# Designing an antibody against a DUF4911 domain-containing protein

This site on a Bacteroidota DUF4911 domain-containing protein mixes hydrophobic side chains with charged ones across a helix, strands and loops. A binder must cover the greasy surface while compensating polar groups for the water they lose.

Target sequence: MKDKPHFYWKAYCNKERHVAIHQIESIVNQYGFITDFHMFSDMELNLKIEIAENKITRLYEALNEYMETGKYTDNGTQSTTERLIMLNITFTGSTGNLKIEIPDVPG

Starting antibody Fv: VH: EVQLVESGGGLVQPGGSLRLSCAASGYTLNLVRFHWVRQAPGKGLEWVGYNNQRTGNTNYNEKFKGRFTISSDKSKNTAYLQMNSLRAEDTAVYYCSRTFLSIPLAYWGQGTLVTVSS VL: DIQMTQSPSSLSASVGDRVTITCRASQAIDKDLAWYQQKPGKAPKLLIYSASSLQTGVPSRFSGSGSGTDFTLTISSLQPEDFATYYCQEYLIYPLTFGQGTKVEIK

Folding the sequences together gives this model.
């Protein structure tokens, strides 16, 4: 059978970036695991999150309580199948003037 | 709780090769990257690079790119530093370290000494 | 690459003294700045991250401040166990870079 598609979430956070990243990490770690991250500037952070499918809705609700997070439709699943969430976060109020080199990425 | 143990250091001649290991134990699922940091005797700290054992992603200090290769084995929770074409200036204690998203280089091993000498 | 410059390179102080170490980044790094303590023959130990956040288990006499390019580590009342070398380190932009270190010695 084909693998299920990844989830792609977009969020906007109006809180100070360093405080926010610490809190977001704490929230994510209650439900899943951050397997990779890339900071492209002081405005944009990408997270790769592994999570059991039956925990996704709780993660969404916790993130959306903290910061505006795009729509997600709960399917009511009991499945523990590992899924991947690609979370893009924009920190509103940052300037984007800081240069961040993208790390080398195999394959 | 989290422990990192480096091994594989020793005496090697210039031009030689050596592979270092960093074995992690304890709860490491929240830790994203294995970093290598070195310190020449009496000198400061120098970042070598990282590997993400879940994705295979690497990032190198350009100074070492081409001579050093960082890899990992996620089934053994172990990272590796392959060092080739070693020079006397590569003599250092080599540390591994691990990061959270929000906290850099939170855990450190004890280091392993590499001596490059004729 | 970002160059991190610490001042002073070394200092002598007595138990009970207030100690201040500065760190300057060659370009703005927001608050993505850490401080480490290293004793002879030991690995570095994280003290401060995000410029001013105290790592778990680190005594409250340690504090950090700064943003942008200029950062300060302060030890409010130096204790015998604080005689060590201190390093600042940026973590905004790869390659990660450390200051050259500040050795704090017994007067």
């Amino acid at each position: 059978m084909k693998d299920k598609p990844h989830f792609y979430w977009k969020a906007y956070c109006n809180k100070e970036r360093h405080v926010a990243i610490h809190q977001i990490e704490s929230i994510v770690n209650q439900y899943g695991f951050i397997t990779d991250f890339h900071m492209f500037s002081d405005m944009e952070l990408n997270l790769k999150i592994e999570i059991a499918e039956n925990k996704i809705t709780r993660l969404y609700e916790a993130l959306n309580e903290y910061m505006e997070t795009g729509k997600y439709t709960d399917n009511g699943t009991q499945s523990t199948t590992e899924r991947l969430i690609m979370l893009n976060i924009t920190f509103t109020g940052s300037t984007g003037n800081l240069k961040i080199e993208i790390p080398d990425v195999p394959g | 709780e989290v422990q990192l143990v480096e091994s594989g250091g020793g005496l090697v001649q210039p031009g030689g090769s050596l592979r270092l290991s960093c074995a992690a134990s304890g709860y490491t699922l929240n830790l994203v990257r294995f970093h290598w940091v070195r310190q020449a005797p009496g000198k400061g700290l120098e970042w070598v690079g990282y590997n993400n054992q879940r994705t295979g992603n690497t990032n190198y200090n350009e100074k070492f790119k081409g001579r050093f290769t960082i890899s990992s084995d996620k089934s053994k929770n172990t990272a590796y530093l392959q060092m080739n074409s070693l020079r006397a200036e590569d003599t250092a204690v080599y540390y591994c370290s691990r990061t959270f998203l929000s906290i850099p280089l939170a855990y450190w091993g004890q280091g392993t000494l590499v001596t490059v000498s004729s | 690459d970002i160059q991190m410059t610490q001042s002073p390179s070394s200092l002598s102080a007595s138990v009970g003294d207030r100690v201040t170490i500065t760190c300057r980044a060659s370009q703005a790094i927001d608050k993505d700045l850490a401080w480490y303590q290293q004793k002879p023959g030991k690995a570095p130990k994280l003290l401060i991250y995000s410029a001013s956040s105290l790592q778990t288990g680190v005594p409250s006499r340690f504090s950090g401040s700064g943003s942008g390019t200029d950062f300060t580590l302060t030890i409010s009342s130096l204790q015998p166990e604080d005689f060590a070398t201190y390093y600042c380190q940026e973590y905004l932009i790869y390659p990660l870079t450390f200051g050259q270190g500040t050795k704090v010695e017994i007067k």

All structures and binding changes here are computed, with nothing measured in the laboratory. Numbering is sequential along each chain. Each design is compared with the template, the best design so far.

## Design 1

What follows from tyrosine in place of heavy-chain Arg33 and serine in place of heavy-chain Asn59?

Prediction: The pair is strongly disfavored by the calculation. In the template, Arg33 forms a salt bridge with target Asp36 and hydrogen-bonds to target Phe37's backbone, while Asn59 touches target Pro103. The mutant cannot be placed reliably, leaving the cause unresolved.

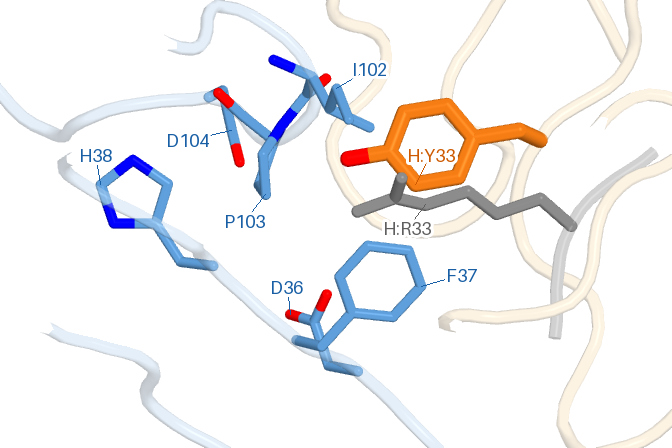
Tyrosine (orange) in place of heavy-chain Arg33 (gray), with target residues including Asp36, Phe37 and Pro103 (blue). Only one of the repeated predictions is pictured each time, with dashes for its possible hydrogen bonds; a bond that most other predictions lack is treated as absent in the text.

## Design 2

How does the antibody fare with arginine in place of heavy-chain Leu29 and threonine in place of heavy-chain Phe100?

Prediction: The change is computed to be favorable, and this becomes the template. Arg29 rests against target Phe33, as leucine did. Thr100 only grazes target Glu25, which phenylalanine lay against. Removing a greasy ring beside a carboxylate may help, though neither mutation is tested alone.

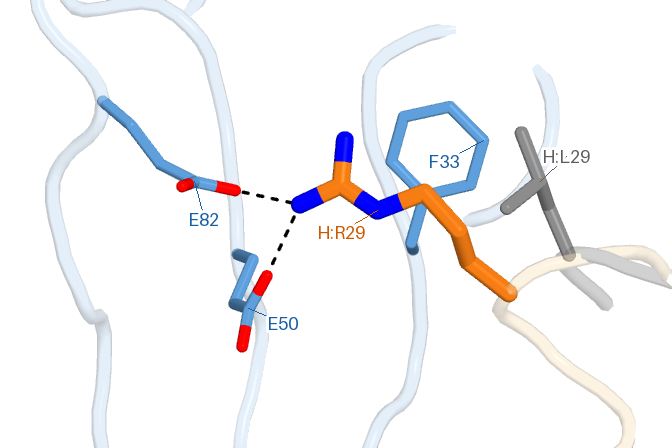
Arginine in place of heavy-chain Leu29, with target Phe33, Glu50 and Glu82.

## Design 3

What about leucine in place of heavy-chain Asn30 and histidine in place of light-chain Ser50?

Prediction: Together they are predicted to be highly deleterious. Leucine still meets target Asn29 but cannot make asparagine's hydrogen bond to it. Histidine, like serine, contacts target His18. The missing bond or the added bulk could be responsible.

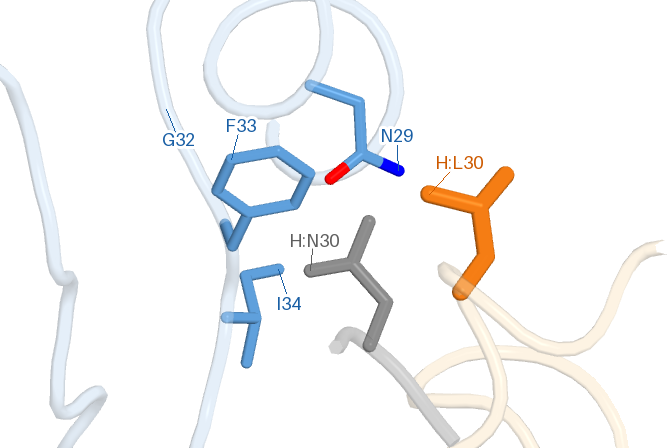
Leucine in place of heavy-chain Asn30, with target Asn29 and Phe33.

## Design 4

What happens with leucine in place of light-chain Asp30 and phenylalanine in place of light-chain Leu92?

Prediction: The calculation strongly disfavors this design. Position 30 trades its salt bridge with target Arg17 for contacts with target Asp42 and Leu98. Phe92 keeps target Leu98 but loses Ile100. These losses apparently outweigh any relief of repulsion between Asp30 and target Glu16.

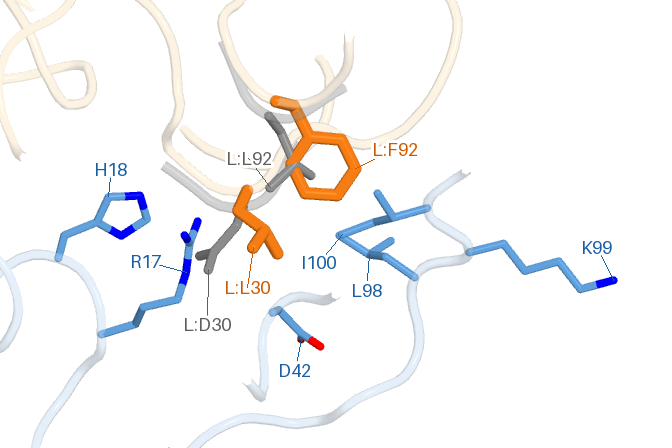
Leucine and phenylalanine in place of light-chain Asp30 and Leu92, with target Arg17, Asp42, Leu98 and Ile100.

## Design 5

What is the effect of alanine in place of heavy-chain Val32 and valine in place of heavy-chain Thr55?

Prediction: The mutations are predicted to be neutral, so the template stays. Alanine retains little of valine's contact with target Thr35, while Val55, shaped like threonine, remains against target Asp36. Heavy-chain Leu101 loses touch with target Ile34, without evident net cost.

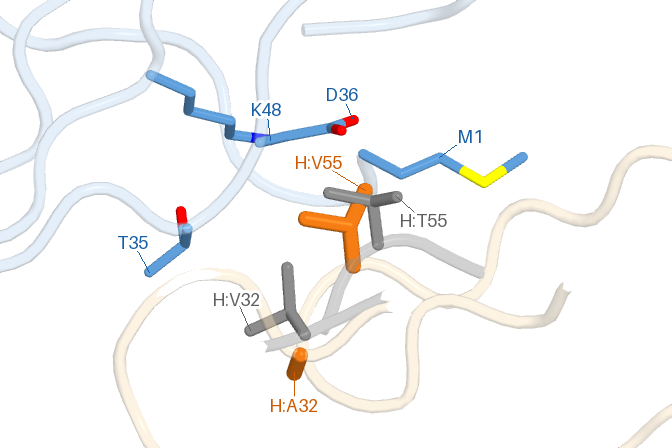
Valine and alanine in place of heavy-chain Thr55 and Val32, with target Thr35, Asp36 and Lys48.

## Design 6

How does the site respond to arginine in place of heavy-chain Ser102 and serine in place of light-chain Lys31?

Prediction: This combination is computed to be very unfavorable. Ser102 hydrogen-bonds to His22 and Glu25 on the target helix, and Lys31 leans on target His18. The mutant has no dependable modelled arrangement, so crowding by the long arginine is only a possibility.

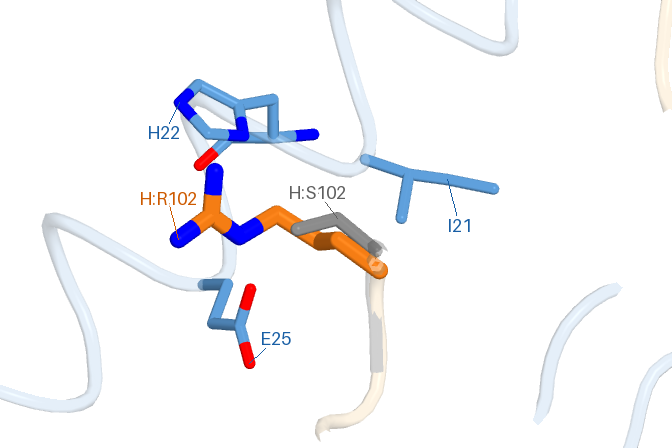
Arginine in place of heavy-chain Ser102, overlaid on the template's pose, with target Ile21, His22 and Glu25.

## Design 7

What results from serine in place of heavy-chain Thr100 and tyrosine in place of heavy-chain Ser102?

Prediction: A strongly deleterious effect is computed. Position 100 stays marginal. Tyrosine lies against target His22 and Glu25 without serine's hydrogen bonds, and heavy-chain Leu101 loses its backbone bond to that glutamate. The ring may push the loop out of alignment.

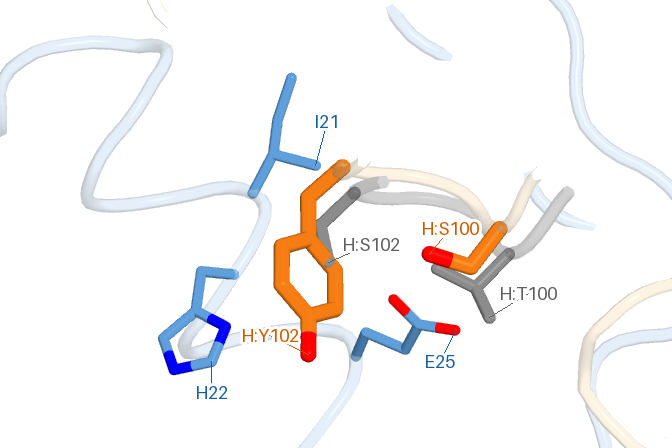
Tyrosine and serine in place of heavy-chain Ser102 and Thr100, with target Ile21, His22 and Glu25.

## Design 8

What do histidine in place of heavy-chain Asn52 and phenylalanine in place of heavy-chain Gly56 do?

Prediction: They are disfavored by the calculation. Histidine preserves a hydrogen bond to target Asp36 but drops the one to target Thr35's backbone, and heavy-chain Asn57 loses its bond to that aspartate. Phe56 finds no lasting partner. A thinner polar network is a plausible cause.

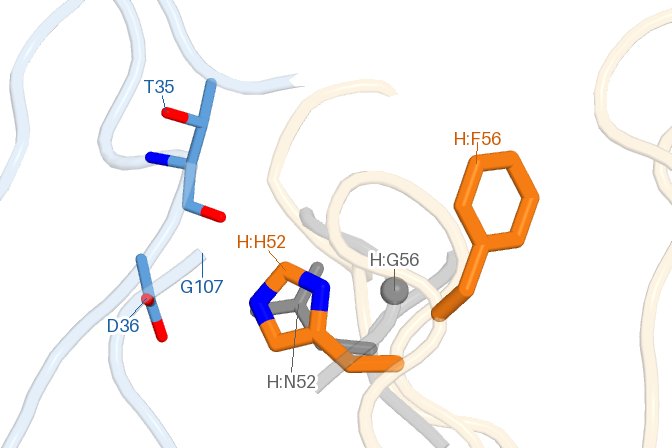
Histidine and phenylalanine in place of heavy-chain Asn52 and Gly56, with target Thr35, Asp36 and Gly107.

## Design 9

What comes of isoleucine in place of heavy-chain Asn59 and asparagine in place of heavy-chain Ser102?

Prediction: The result is computed to be highly unfavorable. Asn59's contact with target Pro103 and Ser102's bonds to the target helix are at stake, but the modelled complex is too uncertain to show what replaces them.

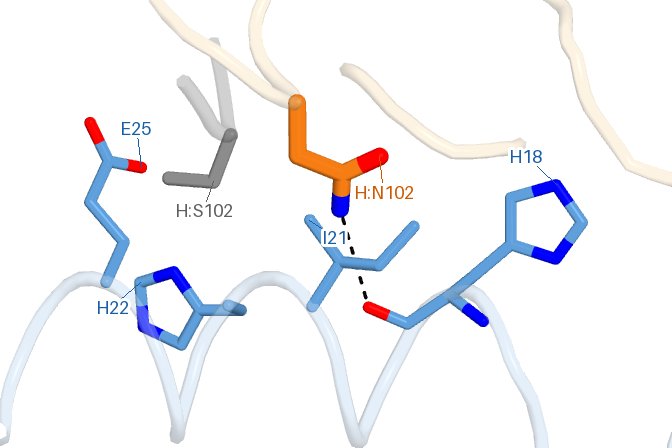
Asparagine in place of heavy-chain Ser102, with target His18, Ile21, His22 and Glu25.

## Design 10

How about methionine in place of heavy-chain Leu101 and glycine in place of heavy-chain Ser102?

Prediction: This pair is predicted to be deleterious. Methionine occupies leucine's pocket, lined by target Ile21, Ile34, Phe37, Leu45 and Leu47, while glycine merely brushes the helix. Both positions lose their hydrogen bonds to target Glu25, suggesting that filling the pocket is not enough.

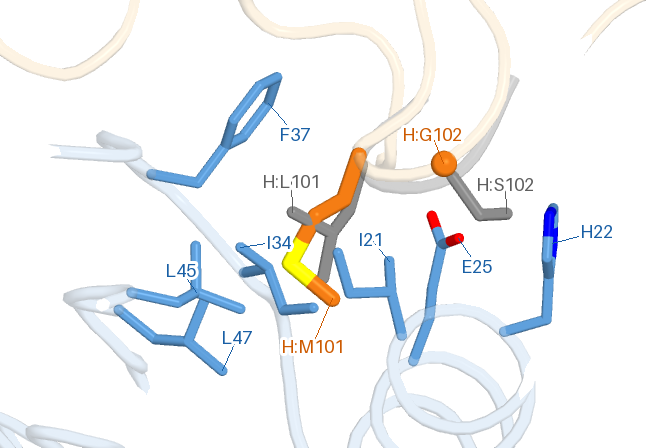
Methionine and glycine in place of heavy-chain Leu101 and Ser102, with target Ile21, Glu25, Phe37 and Leu47.

## Design 11

What follows from asparagine in place of heavy-chain Arg33 and threonine in place of heavy-chain Ser102?

Prediction: The design is favored by the calculation and becomes the template. Threonine, which also carries a hydroxyl, keeps hydrogen bonding to target Glu25. Arginine's salt bridge to target Asp36 disappears, but the antibody shifts and heavy-chain Thr55 gains a hydrogen bond to that aspartate, perhaps compensating. Credit cannot be assigned to either mutation.

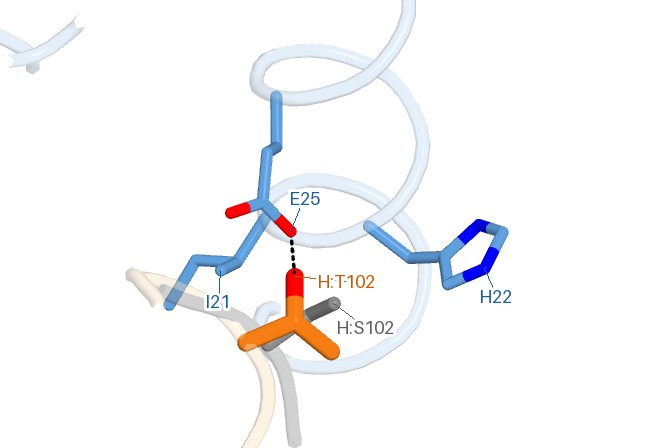
Threonine in place of heavy-chain Ser102, with target Ile21, His22 and Glu25.

## Design 12

What happens with asparagine in place of heavy-chain Thr99 and leucine in place of heavy-chain Ile103?

Prediction: The pair is predicted to be beneficial and enters the template. Neither original residue contacts the target consistently. Asn99 just reaches target Phe37, and Leu103 remains unengaged, so the contacts do not explain the gain.

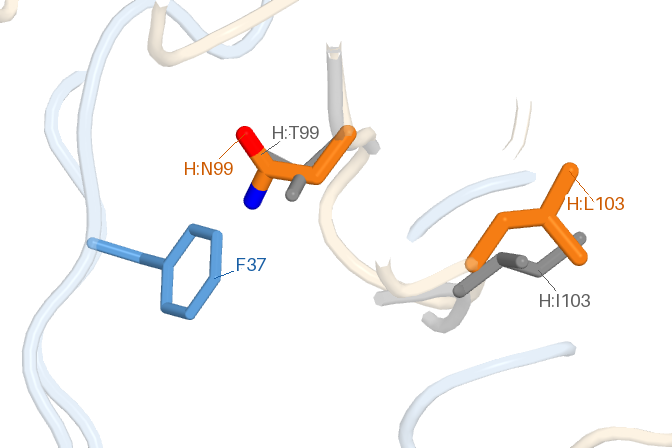
Asparagine and leucine in place of heavy-chain Thr99 and Ile103, with target Phe37.

## Design 13

What is the effect of asparagine in place of heavy-chain Tyr27 and aspartate in place of heavy-chain Leu101?

Prediction: The calculation heavily disfavors them. Tyr27 only skims target Phe33, whereas Leu101 fills the hydrophobic pocket. No trustworthy complex emerges, but burying a charge in that pocket would probably be costly.

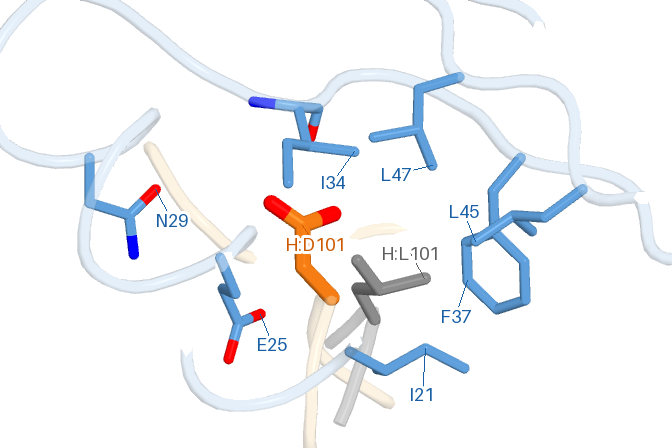
Aspartate in place of heavy-chain Leu101, overlaid on the template's pose, with target Ile21, Glu25, Ile34 and Phe37.

## Design 14

How does the antibody fare with tryptophan in place of heavy-chain Tyr50 and isoleucine in place of light-chain Leu92?

Prediction: The computed effect is neutral, and the template is kept. Neither aromatic residue engages the target steadily. Isoleucine retains target Leu98 and Ile100 and adds Met39, while heavy-chain Thr55 loses its bond to target Asp36. These changes may cancel.

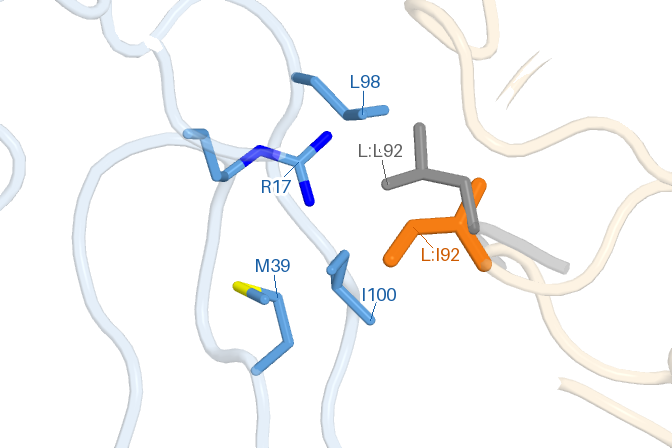
Isoleucine in place of light-chain Leu92, with target Met39, Leu98 and Ile100.

## Design 15

What results from glycine in place of heavy-chain Arg29 and valine in place of heavy-chain Leu101?

Prediction: The combination is predicted to be strongly deleterious. Glycine gives up most of the contact with target Phe33. Valine keeps the backbone bond to target Glu25 but falls short of target Ile21 and Leu45, and heavy-chain Thr100 loses a hydrogen bond to the glutamate. Poorer packing at either position could contribute.

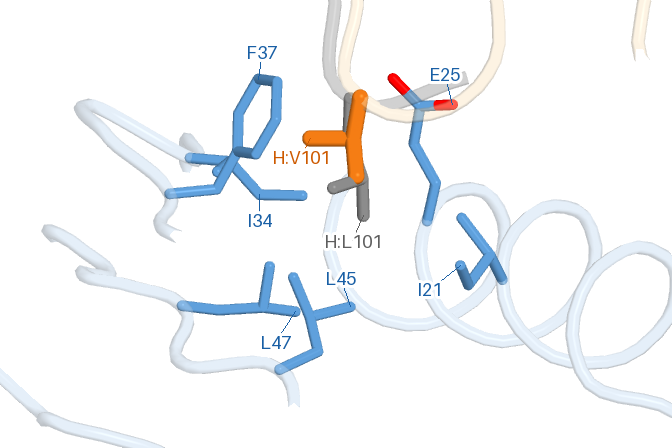
Valine in place of heavy-chain Leu101, with target Ile21, Glu25, Phe37 and Leu45.

## What this target wants

Design 12 is the best overall, strongly favored over the start by the calculation. Its mutations give heavy-chain Arg29, Asn33, Asn99, Thr100, Thr102 and Leu103.

Final sequence: VH: EVQLVESGGGLVQPGGSLRLSCAASGYTRNLVNFHWVRQAPGKGLEWVGYNNQRTGNTNYNEKFKGRFTISSDKSKNTAYLQMNSLRAEDTAVYYCSRNTLTLPLAYWGQGTLVTVSS VL: DIQMTQSPSSLSASVGDRVTITCRASQAIDKDLAWYQQKPGKAPKLLIYSASSLQTGVPSRFSGSGSGTDFTLTISSLQPEDFATYYCQEYLIYPLTFGQGTKVEIK

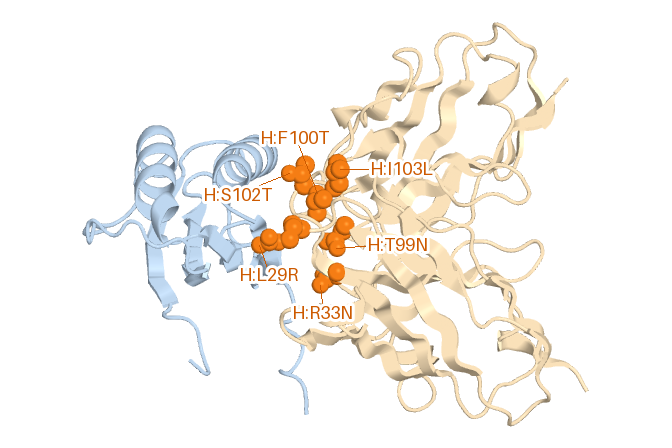
The final complex, with the target pale blue, the antibody pale orange and side chains that differ from the start as orange spheres.

Because mutations come in pairs, preferences at single positions are inferences. The predictions favor leucine at heavy-chain 101, filling the pocket between helix and strands while its backbone bonds to target Glu25. Beside it they favor small hydroxyl side chains, with heavy-chain Thr100 and Thr102 both bonding to that glutamate.

Around this core, they favor compact polar residues at heavy-chain 52 and 57 facing target Asp36, asparagine at heavy-chain 30, and a side chain at heavy-chain 29 long enough to reach target Phe33. Light-chain Asp30 and Asp32 complement target Arg17, while leucine or isoleucine at light-chain 92 suits target Leu98 and Ile100. A salt bridge from heavy-chain 33 appears dispensable.

The predictions argue against charging or shortening heavy-chain 101, placing bulky or hydroxyl-free residues at heavy-chain 102, and exchanging the polar contacts at position 30 of either antibody chain for hydrophobic ones.